# Side-chain edits in a minibinder against a Burkholderia DUF1488 protein

The target was a DUF1488 domain-containing protein from Burkholderia.

Target sequence: MTNSFGWTYLRRDSDLVFHHQIGSKTFQVQVTHECLGDVFGSDGTREGDEKALSTNMSQIARIATAKALAGAESPLLVTNSDF

Starting binder sequence: SDETYIFPIYILPGENMKSKLPYDSGMSLEVKKDGDKYNATLSYKKDGKDKTSTATLKASETYDVIVERKGKKFTATIYDAKGKELKTISVTAN

Predicted complex (target, then binder):
């Protein structure tokens, strides 16, 4: 759900997308709907997915950072296979 | 309100950086080197309002920063490379 500042949670199909700044660069990070449910316990609703993402942001962002430092391009994809 | 959003930032060692937080927020996080230290400043500047909060960090280290908004309050929580919470700074938007 978009907040009053419209920040962070874009939808791409069923997945969520947020922005992650790594040094001077900003990356889009796409977290799959399946990952949010299977790994982080979302109930599959938009609110559930957003809460799962917000609650687990530090872990998800660290995975995205590792991918960016290894040379991956935007969007950085986070899926079940990353856990 | 109960609005929330989260914006993660990774601070590379020895670099100055500025994160312009997106969409009409008026917020930025700036990391500026001062000798062997960083000054990490969370700033709100909108409609003539100007509010800041600053943390001091080691310039030789990496940090994860999670900027969260809840209602009008912005909080930057700063973690070391091992994931330990080091500091929290905050600014309340009007």
């Amino acid at each position: 759900m978009t907040n009053s500042f419209g920040w962070t949670y874009l939808r791409r199909d069923s997945d969520l997308v947020f922005h992650h700044q790594i040094g001077s660069k900003t990356f889009q990070v796409q977290v799959t709907h399946e990952c949010l449910g299977d790994v982080f316990g979302s109930d599959g609703t938009r609110e559930g997915d957003e809460k799962a993402l917000s609650t687990n942001m530090s872990q998800i962002a660290r995975i995205a950072t590792a991918k960016a430092l290894a040379g991956a391009e935007s969007p950085l994809l986070v899926t079940n296979s990353d856990f | 309100s109960d609005e929330t959003y989260i914006f993660p930032i990774y601070i590379l060692p020895g670099e100055n950086m500025k994160s312009k937080l997106p969409y009409d927020s008026g917020m930025s996080l700036e990391v500026k080197k001062d000798g062997d230290k960083y000054n990490a400043t969370l700033s709100y500047k909108k409609d003539g309002k100007d509010k800041t909060s600053t943390a001091t960090l080691k310039a030789s280290e990496t940090y994860d920063v999670i900027v969260e908004r809840k209602g009008k309050k912005f909080t930057a929580t700063i973690y070391d490379a091992k994931g330990k919470e080091l500091k929290t700074i905050s600014v309340t938007a009007n």

All structures and binding effects described here came from computation, not from measurement.

Step 1. Y23D replaced a binder loop tyrosine that lay against target F5 and G6. The predicted effect was positive, and this variant became the template, the design on which further edits were made. D23 had no lasting contact, while binder K20 gained a backbone hydrogen bond to target Q21 and binder S19 lost its bond there. These contacts did not clearly explain the gain.

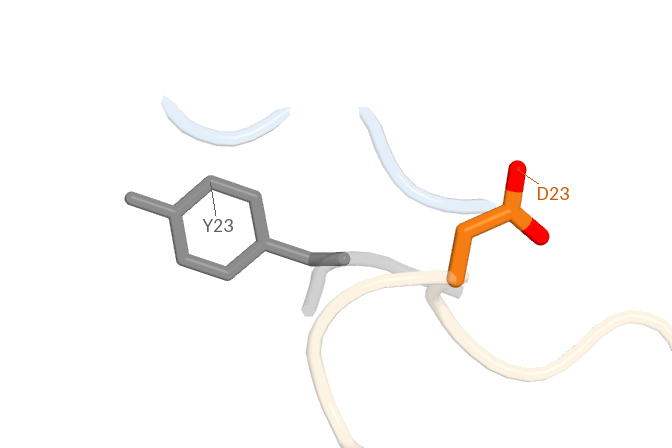
Y23D, with the old binder overlaid on the new pose, the old side chain gray and the new orange; target residues, blue in close-ups, were too distant to draw. Throughout, dashed lines are the polar contacts of just the one model drawn; the description keeps to bonds found in a majority of the models.

Step 2. K20R changed the strand 2 lysine whose backbone bonded to target Q21. Although the charge was conserved, the predicted effect was negative. R20 held no stable contact, so the bulkier arginine may have shifted the local backbone.

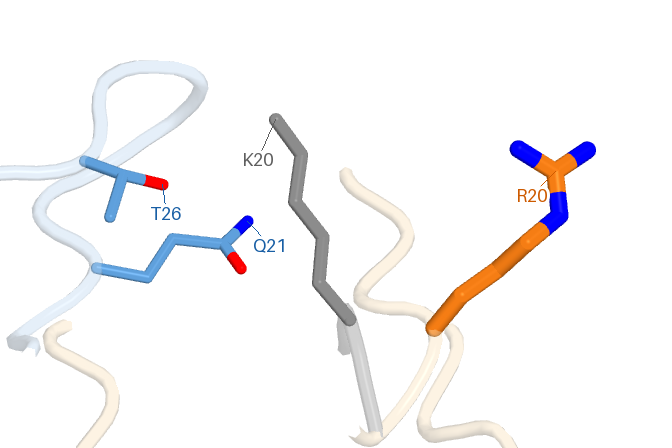
K20R beside target Q21 and T26.

Step 3. F7T and P8H in strand 1 came with the loop edit P22W. Binder F7 had touched target Q21, and binder P22 target W7. P8 had nestled among target F18, H20, M57 and A61. The predicted effect was strongly negative. No reliable binding arrangement emerged; histidine may have crowded the proline's pocket, but no edit was isolated.

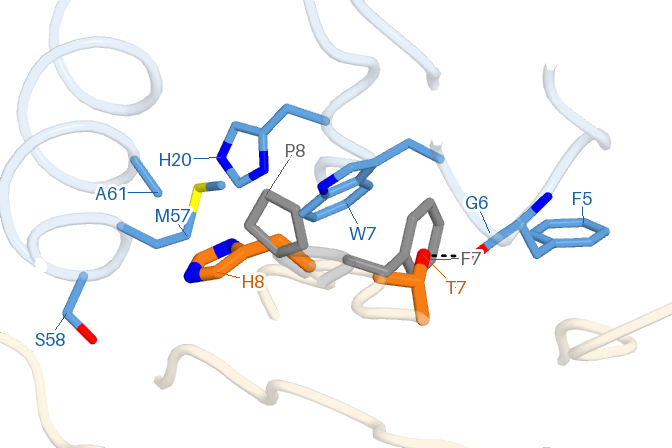
P8H and F7T with target W7, H20, M57 and A61.

Step 4. F7Q, S25D and D64R altered residues that respectively touched target Q21, grazed target W7 and formed a salt bridge from strand 6 to target R62. Together they had a strongly negative predicted effect. Q7 only brushed the target, D25 made no steady contact, and R64 sat near target R62, probably turning attraction into repulsion.

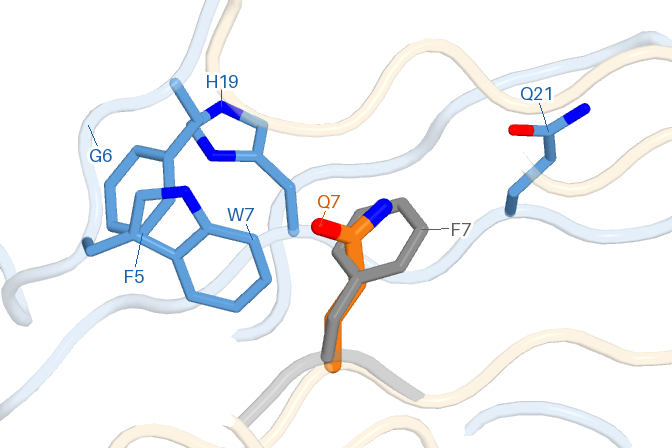
F7Q near target W7, H19 and Q21.

Step 5. In strand 2, M17R and L21F replaced residues resting on target Q21 and W7, respectively. The predicted effect was negative. R17 lay against target G23, F21 hardly reached W7, and binder K18 and K20 lost their backbone bonds to Q21. The larger side chains may have unseated the strand.

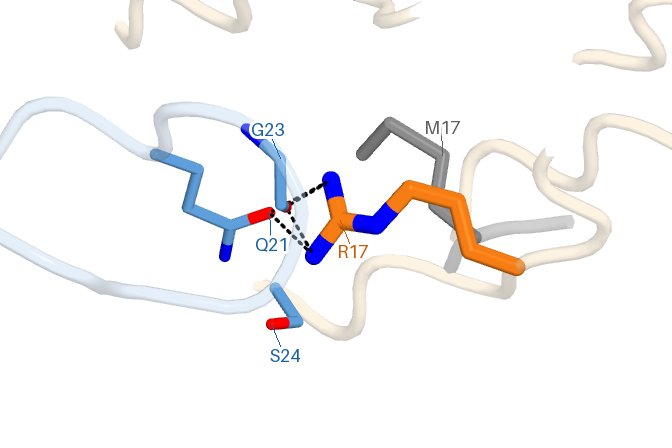
M17R with target Q21, G23 and S24.

Step 6. Y5I changed a strand 1 tyrosine lying on target W7, and S19H a strand 2 serine that skimmed target Q21. The pair's predicted effect was negative. I5 touched target F5 and W7, and H19 met Q21 and hydrogen-bonded to target G23. These additions perhaps failed to offset the loss of the aromatic ring and of the backbone bonds from binder K18 and K20.

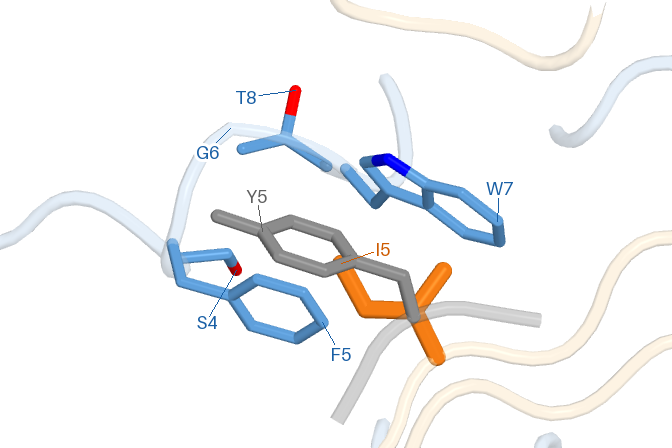
Y5I near target F5, W7 and T8.

Step 7. E3Y in strand 1 and D23Y replaced acids with no steady partner, while I66M changed a strand 6 contact with target M57 and S58. The predicted effect was positive, and all three edits entered the template. Y3 lay against target Y9, E50 and K51, Y23 grazed target F5, and M66 kept S58. The backbones of binder T4 and I6 gained bonds to target S54 and Y9, respectively. Better anchoring of strand 1 was a plausible cause, though no single edit could be credited.

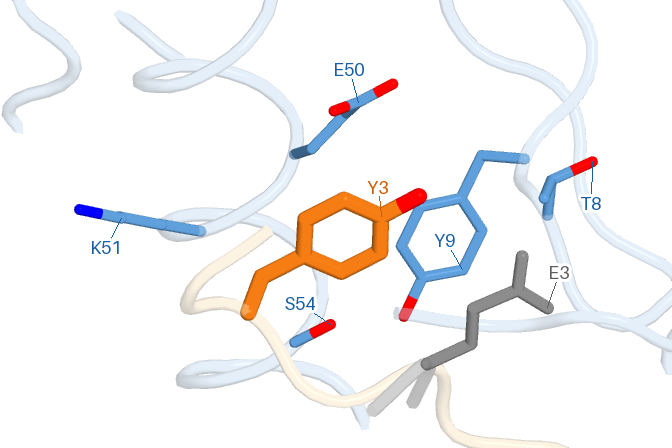
E3Y with target Y9, E50 and K51, the old binder overlaid on the new pose.

Step 8. F7Q and D64R removed a ring lying on target W7 and H19 and the acid paired with target R62. This gave a negative predicted effect. Q7 kept only H19, and R64 pressed against the like-charged R62. Reduced aromatic packing, repulsion or both could have been responsible.

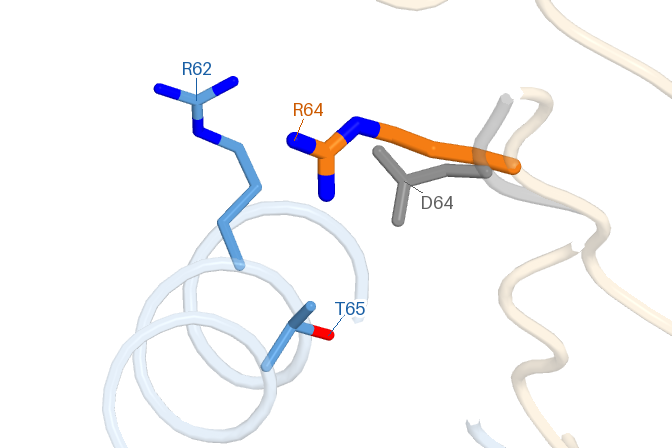
D64R beside target R62 and T65.

Step 9. Y3E, P8N and S19V replaced the tyrosine on target Y9, E50 and K51, the pocket proline, and a serine hydrogen-bonded to target Q21. The predicted effect was large and negative. The binder shifted, with E3 only grazing target T8 and V19 resting on Q21. N8 added hydrogen bonds but lost target A61, suggesting that polar contacts could not make up for lost packing.

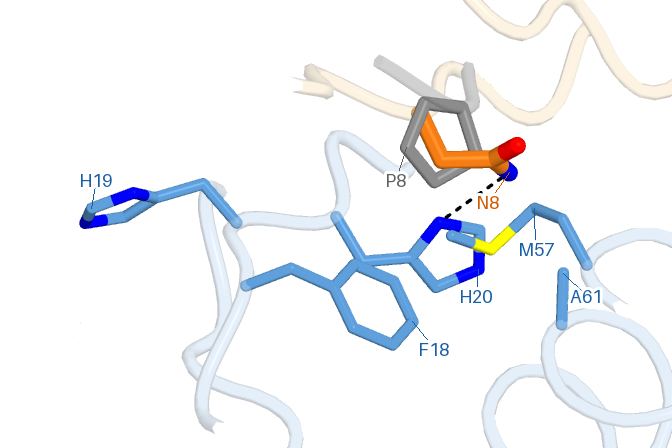
P8N among target F18, H20, M57 and A61.

Step 10. I6Y enlarged a strand 1 residue that sat against target helix residues S54 and M57 and bonded through its backbone to target Y9. Alone, it had a strongly negative predicted effect. Y6 still touched the helix, but the bond to Y9 disappeared, as did several contacts of binder Y3 and T4. The ring probably took too much room for the strand to lie close.

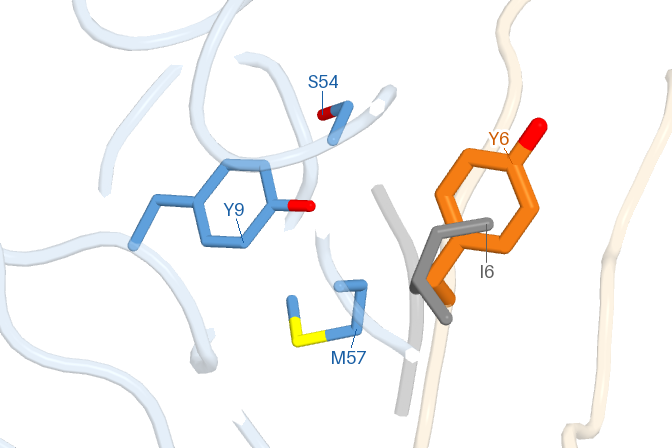
I6Y with target Y9, S54 and M57.

Step 11. Y10L changed the strand 1 tyrosine spanning target I22, T65 and L69, and D80E a loop residue whose backbone bonded to target R62. Their predicted effect was negative. L10 kept its backbone bonds and I22 but seemed too short to reach T65 and L69 on the helix. E80 lost contact and binder D64 lost its salt bridge, so either edit may have mattered.

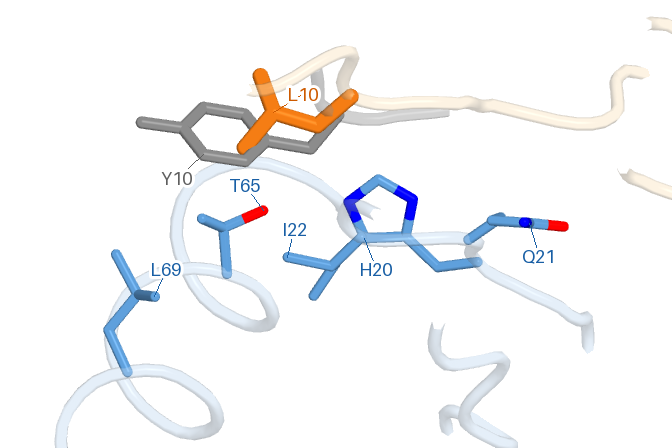
Y10L near target I22, T65 and L69.

Step 12. I6T, P8N and Y23D replaced the isoleucine on target S54 and M57, the pocket proline, and a tyrosine brushing target F5. A strongly negative predicted effect followed. In a shifted pose, T6 touched only target Y9, N8 again missed target A61, and D23 had no partner. Polar side chains at positions 6 and 8 probably suited this largely nonpolar patch poorly.

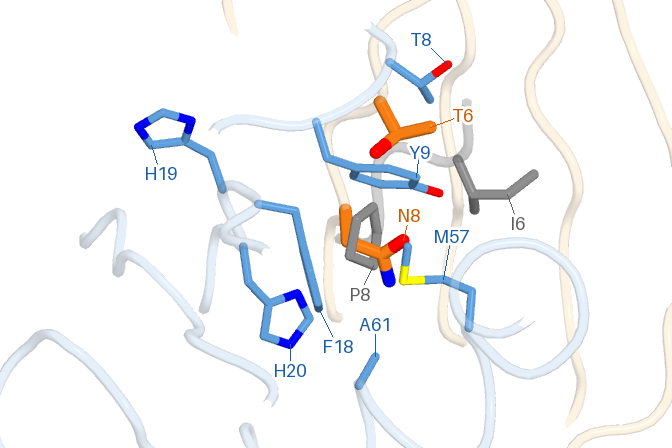
P8N and I6T with target Y9, F18, H20, M57 and A61.

Step 13. Y10P replaced the tyrosine that, besides its side-chain packing, made backbone hydrogen bonds with target Q21 and G23. The predicted effect was sharply negative. The binder could not be placed with confidence. Proline lacks a backbone NH, so it likely broke the pairing between binder and target strands as well as removing the ring.

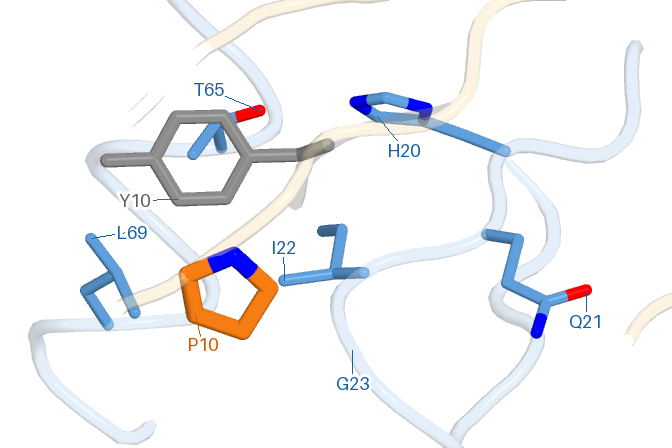
Y10P overlaid on the earlier pose, with target Q21, I22, G23, T65 and L69.

Step 14. F7Q and P8N put amides in place of the ring on target W7 and H19 and the neighboring pocket proline. Here the predicted effect was strongly negative. Q7 made only glancing contacts, and N8 kept its backbone bonds but lost target F18 and M57. Strand pairing apparently needed nonpolar packing alongside it.

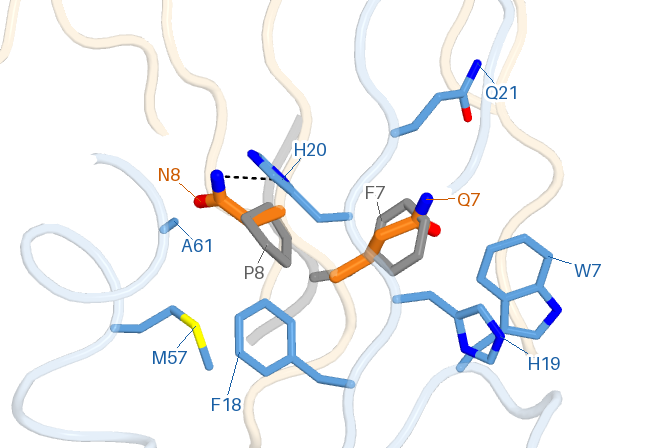
P8N and F7Q with target W7, F18, H19, H20 and M57.

Step 15. T62A changed a strand 6 residue with no lasting target contact, and F74E a strand 7 ring touching target W7. The predicted effect was positive, and both edits joined the template. Neither new residue held a contact, but the binder shifted: its F7, L12 and E15 gained target Q21, I22 and G23, respectively, while its Y3 and T4 lost contacts. The benefit may have come indirectly from this reseating.

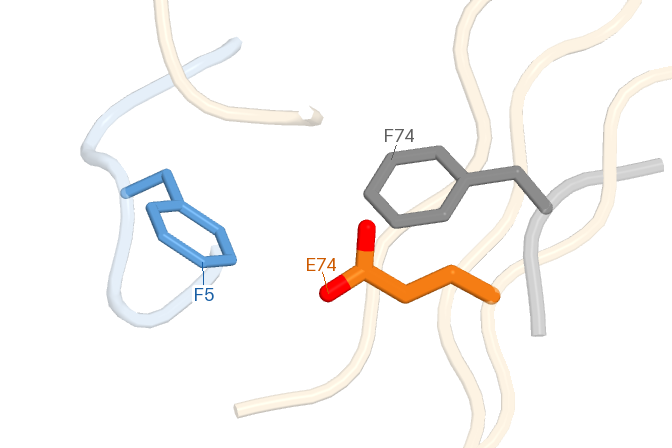
F74E near target F5, the old binder overlaid on the new pose.

Step 16. I6T and Y23D replaced the isoleucine against target S54 and M57 and a tyrosine now grazing target W7. The predicted effect came out negative. T6 only brushed target Y9 and M57, and D23 target F5. Because Y23D alone had helped on an earlier template, weaker packing at position 6 was the likelier cause.

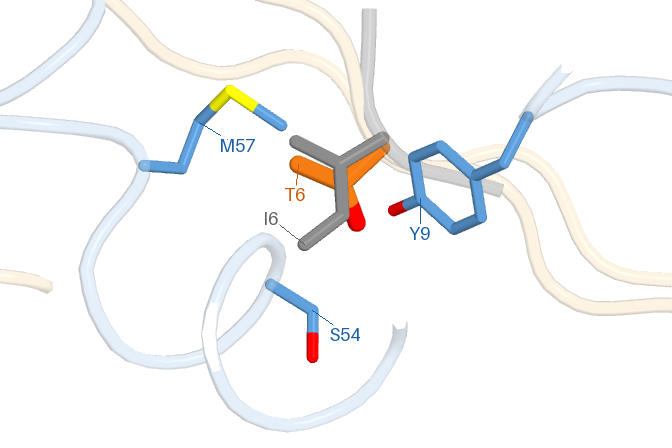
I6T beside target Y9, S54 and M57.

The best design overall came from step 15. It carried E3Y, T62A, I66M and F74E, had a confidently modelled interface, and ranked far above the start in the predictions.

Final binder sequence: SDYTYIFPIYILPGENMKSKLPYDSGMSLEVKKDGDKYNATLSYKKDGKDKTSTATLKASEAYDVMVERKGKKETATIYDAKGKELKTISVTAN

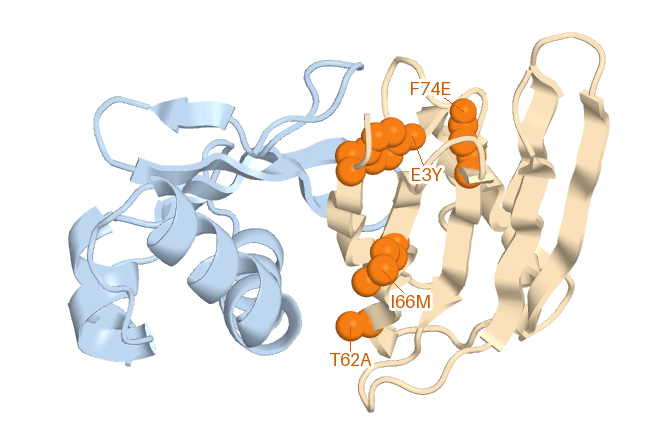
The final complex, with the target pale blue, the binder pale orange and side chains that differed from the start as orange spheres.

Against this target, the predictions favored a binder strand paired with the backbone of target Q21 and G23, with binder positions 5 to 10 carrying the interface. They preferred isoleucine at 6 against target S54 and M57, compact proline at 8 among target F18, H20, M57 and A61, and tyrosine at 10 reaching target T65 and L69. Aromatic rings at 3, 5 and 7 and an acid at 64 were also favored, although these preferences, like that at 8, rested on combined edits.

The predictions disfavored a bulky ring at binder position 6, proline at 10 and arginine at 20, along with combinations that placed polar side chains at 6 to 8 or a positive charge beside target R62.